# Editing a minibinder against an IS1595 family transposase

The target was an IS1595 family transposase from the Bacteroidota/Chlorobiota group, possibly just one domain of it.

Target sequence: MNNKYVNRAKISEAKFRELVRYFVLDLNAKQIAELTKLNRNTVNRYLTEIRRKIDRYCTATSELPRVQSGPPDASKGADIQYVLIRYYRGKIITDPVFGSGNRSLNDQTWVKTSSETGFSLVIDPETGTTVPLTQDSARDQGDTGMNRVKSFWANAKTRMAKFKGLHPSTYRYHLRECEFRFNNRDKDLYQLLLKILRKDPLF

Starting binder sequence: MEEKMTREELIFELMKLASQFSYHLADFDVALERLEKGEDEEWYIKAAEELIEFLKKAKQKIKEAIEKLR

The predicted pose of the binder on its target:
């Protein structure tokens, strides 16, 4: 079956575009399966791959270096030490940081990384504790950038809570989806996502 | 060709508006947190102004959708 967005597709391009429309609306896999009449496991598989492509897009178009490189699968067996959310040149940039050992927000290593960007929020994902950091030169611009970061996180928390028991190995994909949706909230997200997937087809 | 939207396309557009509204709700979550901490209220005013502008655009889109269904 010929499908511009999916290699070796078992579903039509039209059915895949329908799935993408519902994904753009932020429907969950159960809802998408019911509406498309696709098997729920098939929908879950497609959504997982879409999130991987979104993650690659976010990384490739980032205006700042990401704190950790490579796919989140390589962090299997490690926990999220902290989540870094930066606001830079009008965009949210998210970095869950993996490691073993100390999860304390008292670790000064992340303070140095965060101070390079103007507005940053460091989050302990277990407790929800946050540490806002503002570079001195950005402070003259008021609190608008920091409130954007906090507003992003408030929305992202609510959205990610819908995925009960979110596994550490998939956490980045869901967080980068939140980043993608926020940064492109004023655009035609359906057309943007189809353009991304045409250049980077699933599977 | 004359672009008459299907019912599904109109429902899709309305659901997009609902999704966009969630970002405005998050702004007010931040506003409440700042008020509870005794911080300034300029963010509340900014969030309200952005919501008003969104609602103006949403109202126009809904009106256009209703007209296209007729």
């Amino acid at each position: 079956m010929n499908n511009k967005y999916v290699n070796r597709a078992k579903i039509s391009e039209a059915k895949f575009r329908e799935l993408v429309r519902y994904f753009v609306l932020d429907l969950n896999a159960k809802q998408i399966a019911e509406l498309t009449k696709l098997n729920r496991n098939t929908v879950n598989r497609y959504l997982t791959e879409i999130r991987r492509k979104i993650d690659r897009y976010c990384t490739a178009t980032s205006e700042l270096p990401r704190v950790q490189s490579g796919p989140p699968d390589a962090s299997k067996g490690a926990d999220i030490q902290y989540v870094l959310i930066r606001y830079y040149r009008g965009k949210i940039i998210t970095d869950p940081v993996f490691g073993s050992g100390n999860r304390s927000l008292n670790d000064q290593t992340w303070v140095k990384t965060s101070s390079e960007t103007g507005f940053s929020l460091v989050i302990d994902p277990e407790t929800g504790t946050t540490v806002p950091l503002t570079q001195d030169s950005a402070r003259d611009q008021g609190d608008t950038g920091m409130n954007r970061v906090k507003s992003f996180w408030a929305n992202a928390k609510t959205r990610m809570a819908k995925f009960k028991g979110l596994h550490p190995s998939t956490y980045r994909y869901h967080l980068r989806e939140c980043e993608f949706r926020f940064n492109n909230r004023d655009k035609d997200l359906y057309q943007l996502l189809l353009k991304i997937l045409r250049k980077d087809p699933l599977f | 060709m004359e672009e008459k939207m299907t019912r599904e396309e109109l429902i899709f557009e309305l659901m997009k508006l609902a999704s966009q509204f969630s970002y405005h709700l998050a702004d007010f979550d931040v506003a409440l947190e700042r008020l509870e901490k005794g911080e300034d209220e300029e963010w509340y005013i900014k969030a309200a102004e952005e919501l008003i502008e969104f609602l103006k655009k949403a109202k126009q889109k809904i009106k256009e959708a209703i007209e296209k269904l007729r």

Every structure, gain, loss and tie described here was computed rather than measured.

## The first helix and the adjoining loop

The first candidate changed Ser19 to Val in the binder's first helix and was predicted to bind better. Serine had made no lasting contact, whereas valine rested against the target's Leu25, probably helping to bury that hydrophobic side chain. This became the parent sequence, the basis for further edits.

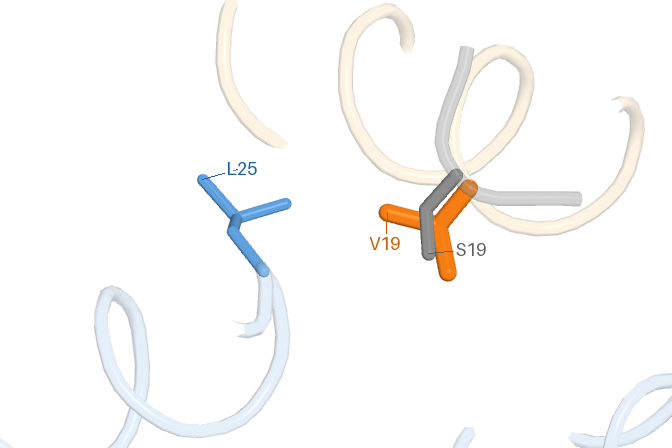
Ser19 to Val beside target Leu25, with the old side chain gray, the new one orange and target residues blue. The close-ups each come from a single predicted structure, whose polar contacts are dashed; some don't hold up in repeat predictions, and the text doesn't count them.

Editing Arg34 to Lys, farther along the helix, left predicted affinity about level. Arginine had sat near the like charge of target Lys150, while lysine touched target Asn147 and formed a salt bridge with Asp143. Binder Lys16 lost its bridge to target Asp188, perhaps offsetting this. The edit was not kept.

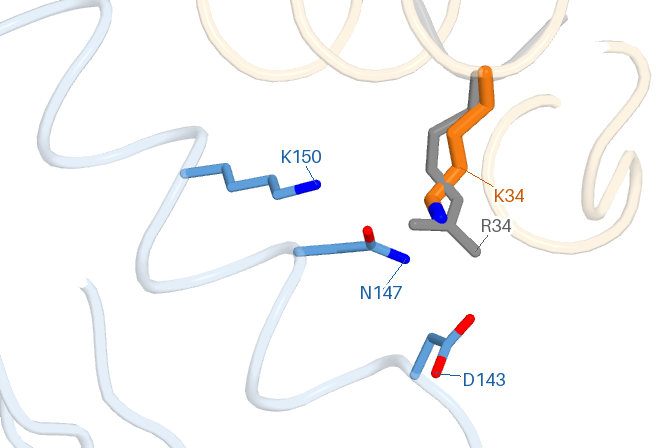
Arg34 to Lys, with target Asp143, Asn147 and Lys150.

With Tyr23 to Met, the binder ranked worse. The ring had lain against the target's Asn155, Arg181, Phe182 and Arg185, and methionine reached all but Asn155. A flexible chain probably covered this surface less well than a broad ring, despite new polar contacts nearby.

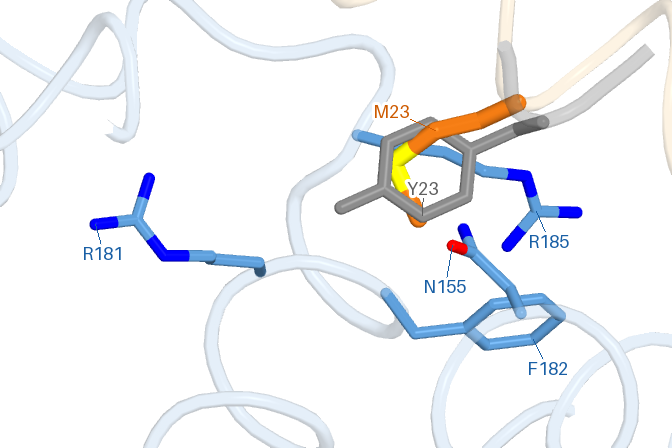
Tyr23 to Met, with target Asn155, Arg181, Phe182 and Arg185.

Pairing Lys16 to Gln with the loop edit Asp40 to Glu made no appreciable difference to the ranking, and neither was retained. Gln16 gave up the salt bridge to target Asp188 and only grazed the surface, while Glu40 lost aspartate's hydrogen bond to target Asn147. Neither bond appeared essential.

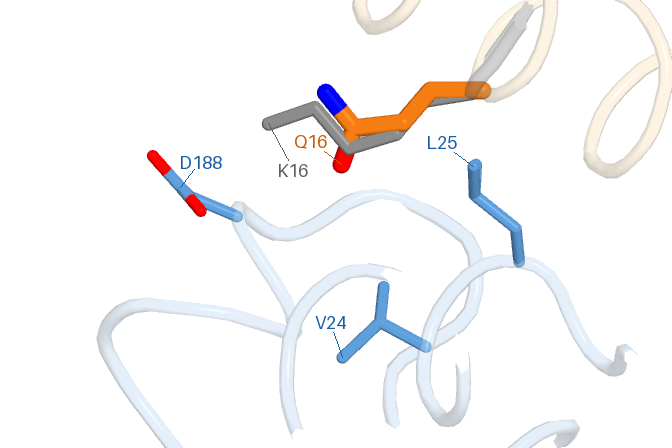
Lys16 to Gln, with target Val24, Leu25 and Asp188.

Predicted affinity fell when the edit was Tyr23 to Val. Valine still met target Phe182 and Arg185 but missed Asn155 and Arg181. It was apparently too short to span the surface that tyrosine had covered.

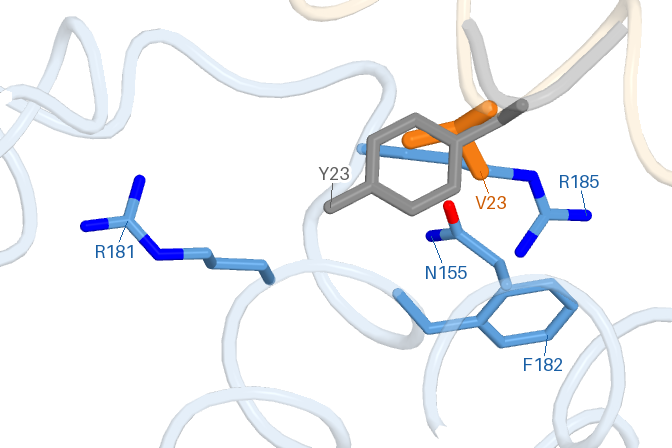
Tyr23 to Val, with target Asn155, Arg181, Phe182 and Arg185.

A candidate combining Met15 to Arg and Glu33 to Gln, both in the first helix, was far inferior by the score. Arginine touched target Leu25 as methionine had, and position 33 lost only a glancing contact with target Lys150. These small shifts did not explain the drop. Placing a charge against leucine may have been costly, but neither edit was tested alone.

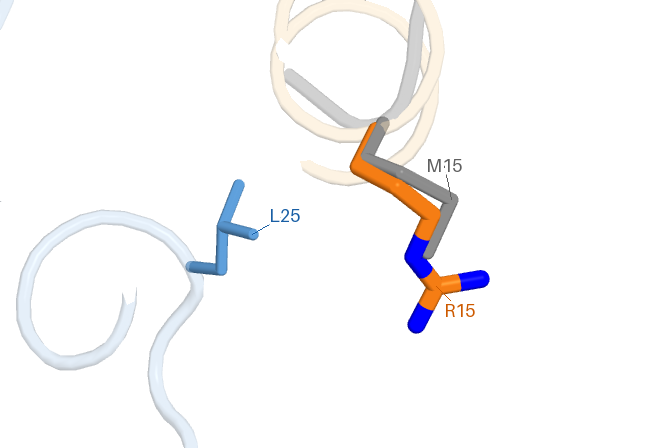
Met15 to Arg beside target Leu25.

Arg34 to Asn, together with Glu41 to Asp in the loop, was expected to give a stronger binder. Asn34 removed the positive charge near target Lys150 and hydrogen-bonded to target Asn147. Asp41 also bonded to Asn147, where glutamate had made no stable contact, and binder Glu39 gained a salt bridge to Lys150. Short polar side chains seemed to suit this region, though the credit could not be divided. Both edits entered the parent sequence.

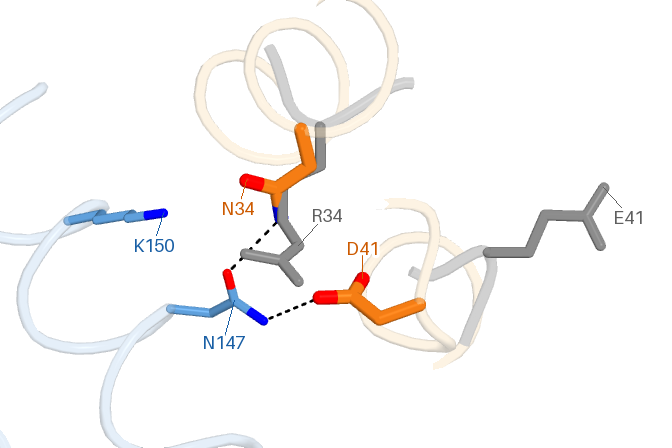
Arg34 to Asn and Glu41 to Asp, with target Asn147 and Lys150.

## The face opposite target Leu25 and the helix containing Asn155

After Lys16 to Arg, the binder ranked about the same. Both side chains merely brushed target Leu25, and contacts elsewhere were both gained and lost. Position 16 again seemed tolerant, and the parent sequence kept lysine.

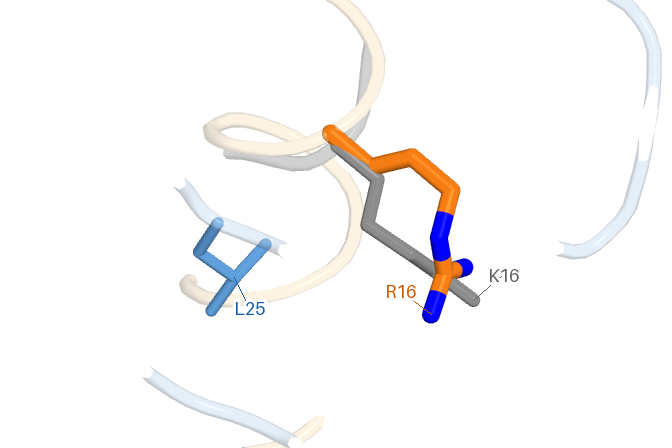
Lys16 to Arg near target Leu25.

Combining Tyr23 to Val with Val30 to Ile produced a candidate predicted to bind far worse. Val23 again missed target Asn155 and Arg181, while Ile30 kept valine's contacts with target Asn147, Lys150 and Ser151. Val23 alone had hurt an earlier parent sequence, so it probably contributed, but isoleucine's share remained unclear.

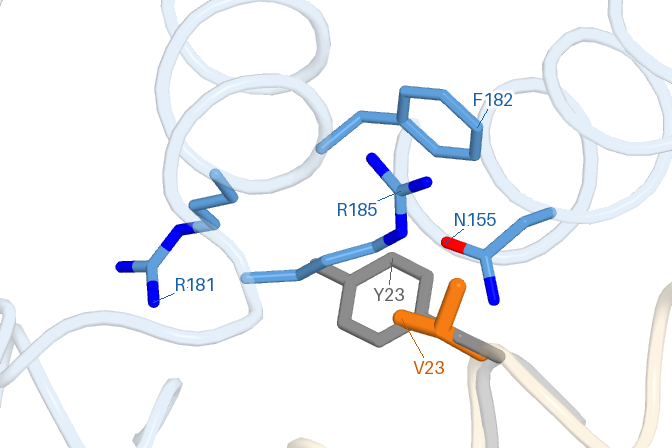
Tyr23 to Val, shown against target Asn155, Arg181, Phe182 and Arg185.

Val30 to Pro was neutral by the score and was not adopted. Proline usually strains a helix, yet here it nestled against the same target residues, Asn147, Lys150 and Ser151. A compact nonpolar side chain may have been all this site required.

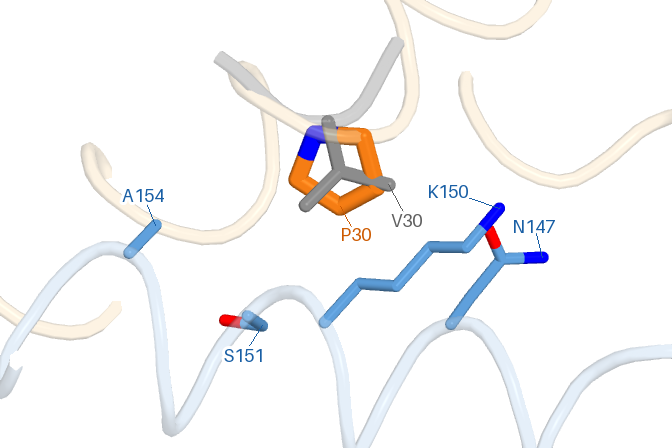
Val30 to Pro, with target Asn147, Lys150, Ser151 and Ala154.

The candidate carrying Tyr23 to Leu and, in the second helix, Lys46 to Asn ranked worse. Of tyrosine's partners on the target, leucine retained only Arg185. Asn46 escaped the like charge of target Arg148 but also lost lysine's contact with Thr144.

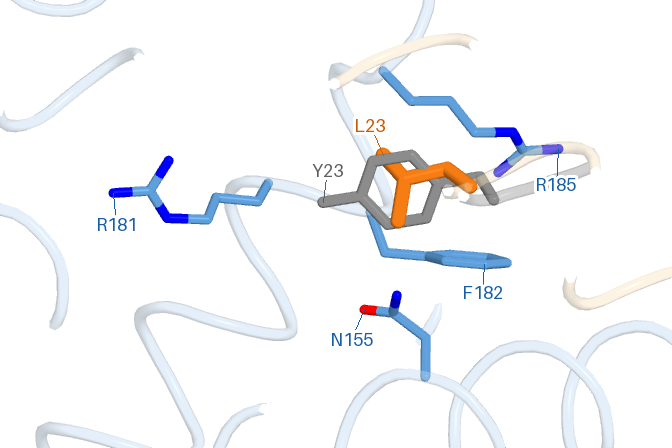
Tyr23 to Leu, with target Asn155, Arg181, Phe182 and Arg185.

Tyr23 to Leu alone was also expected to be a weaker binder. Leucine touched target Asn155 and Arg185 but neither Arg181 nor Phe182. This edit could therefore account for the preceding loss, and it suggested that hydrophobicity alone could not replace tyrosine's ring.

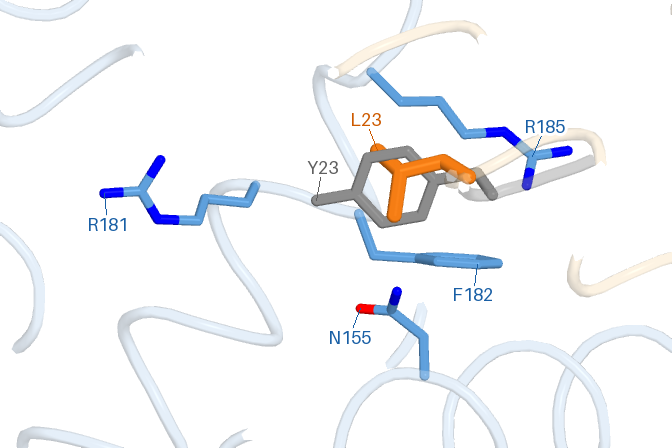
The single edit Tyr23 to Leu, with target Asn155, Arg181, Phe182 and Arg185.

With Ala26 to Val, one helical turn away, predicted affinity rose. Alanine had touched only target Asn155, while valine also reached Ser151 and Ala154, probably filling spare room against the target helix. Binder Asn34 gained a hydrogen bond to target Lys150, although binder Asp27 lost a backbone hydrogen bond to Ser151. Val26 joined the parent sequence.

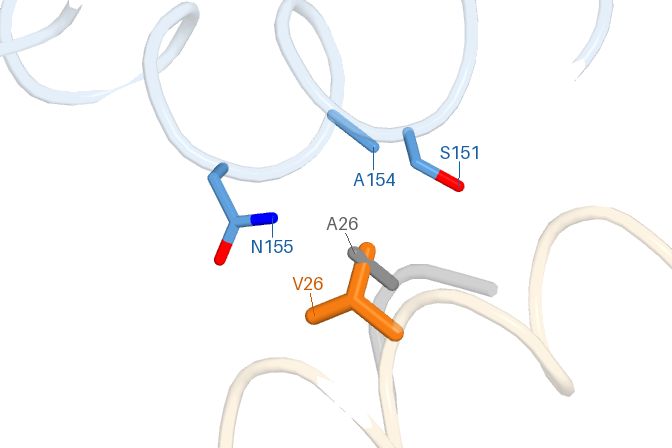
Ala26 to Val, with target Ser151, Ala154 and Asn155.

## Contacts with the target's Arg185 loop and around Asn147

Gln20 to Phe in the first helix, made with Glu50 to Leu in the second, ranked far worse. Glutamine had hydrogen-bonded to the target backbone at Arg185 and Lys187, whereas phenylalanine simply leaned on Asp186. Leu50 lost glutamate's salt bridge to target Arg148 and found no replacement. Either loss of polar pairing, or both, could have been responsible.

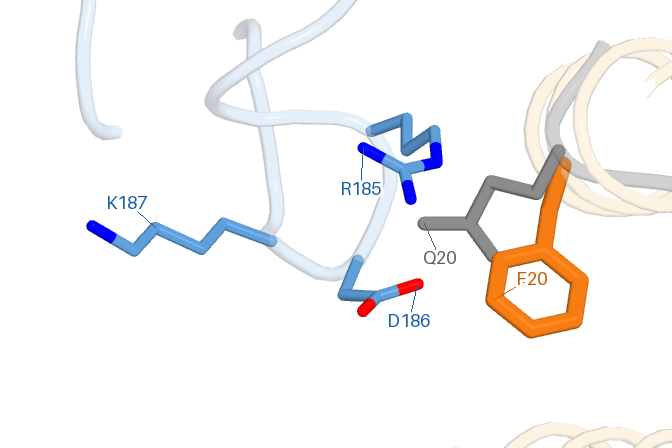
Gln20 to Phe, with target Arg185, Asp186 and Lys187.

Asn34 to Asp was predicted to bind far worse. Aspartate kept the hydrogen bond to target Asn147 and turned the one with Lys150 into a salt bridge, while binder Val26 slipped off target Ala154. These contacts did not explain so large a fall. One possibility was that another negative charge was unwelcome near the binder's acidic loop.

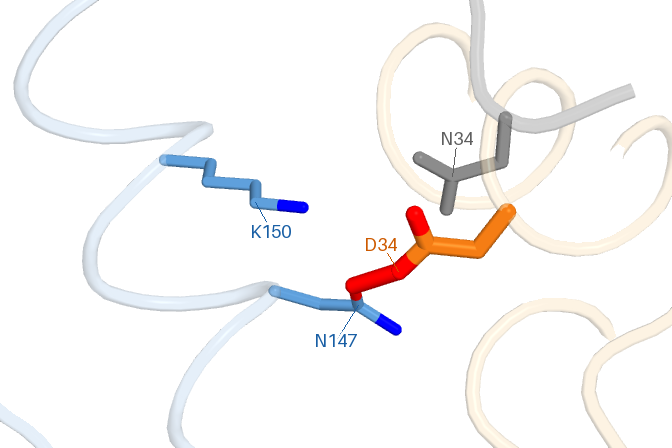
Asn34 to Asp, with target Asn147 and Lys150.

Trp43 to Gln, in the second helix, was inferior by the score. Tryptophan had covered the target's Thr144, Asn147 and Arg148, but glutamine touched only Asn147, and binder Glu39 lost its bridge to target Lys150. The large ring probably supplied packing that a slender polar chain could not.

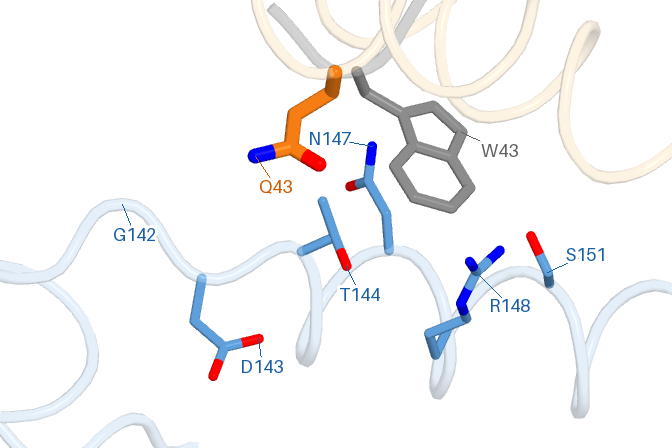
Trp43 to Gln, with target residues including Thr144, Asn147 and Arg148.

## The interface as a whole

The best design carried Ser19 to Val, Ala26 to Val, Arg34 to Asn and Glu41 to Asp. It ranked far better than the starting binder, and its interface was modelled with confidence.

Final binder sequence: MEEKMTREELIFELMKLAVQFSYHLVDFDVALENLEKGEDDEWYIKAAEELIEFLKKAKQKIKEAIEKLR

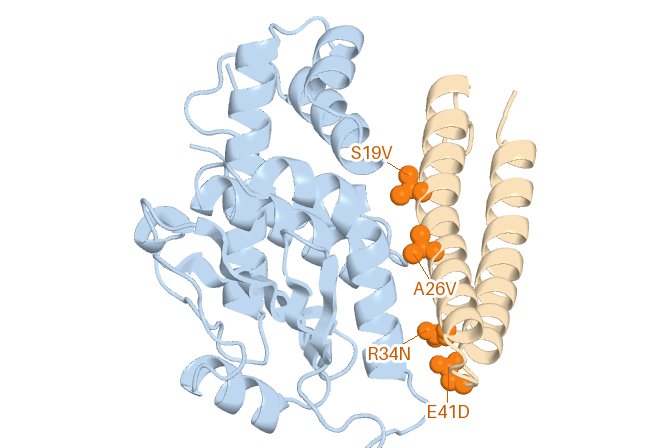
The final complex, with the target pale blue, the binder pale orange and the side chains that differ from the start as orange spheres.

The predictions favored hydrophobic cover for the target's Leu25, supplied by binder Phe12, Met15 and Val19, and compact nonpolar side chains at binder positions 26 and 30, along the target helix from Asn147 to Asn155. They also favored large aromatic rings at binder positions 23 and 43, with tyrosine against target Asn155, Phe182 and Arg185, and tryptophan against Thr144, Asn147 and Arg148.

Among the polar contacts, the predictions preferred neutral asparagine to aspartate at binder position 34, facing target Asn147 and Lys150. Asp41 arrived with Asn34, but its own value was uncertain, since it ended up near the like charge of target Asp143. Paired edits gave more tentative support for keeping binder Gln20 against the backbone of the target's Arg185 loop and binder Glu50 opposite target Arg148, while position 16 seemed forgiving.

By these predictions, a binder should avoid smaller replacements for either aromatic ring, a negative charge at position 34 and, less certainly, a charge at position 15 or nonpolar residues at 20 and 50.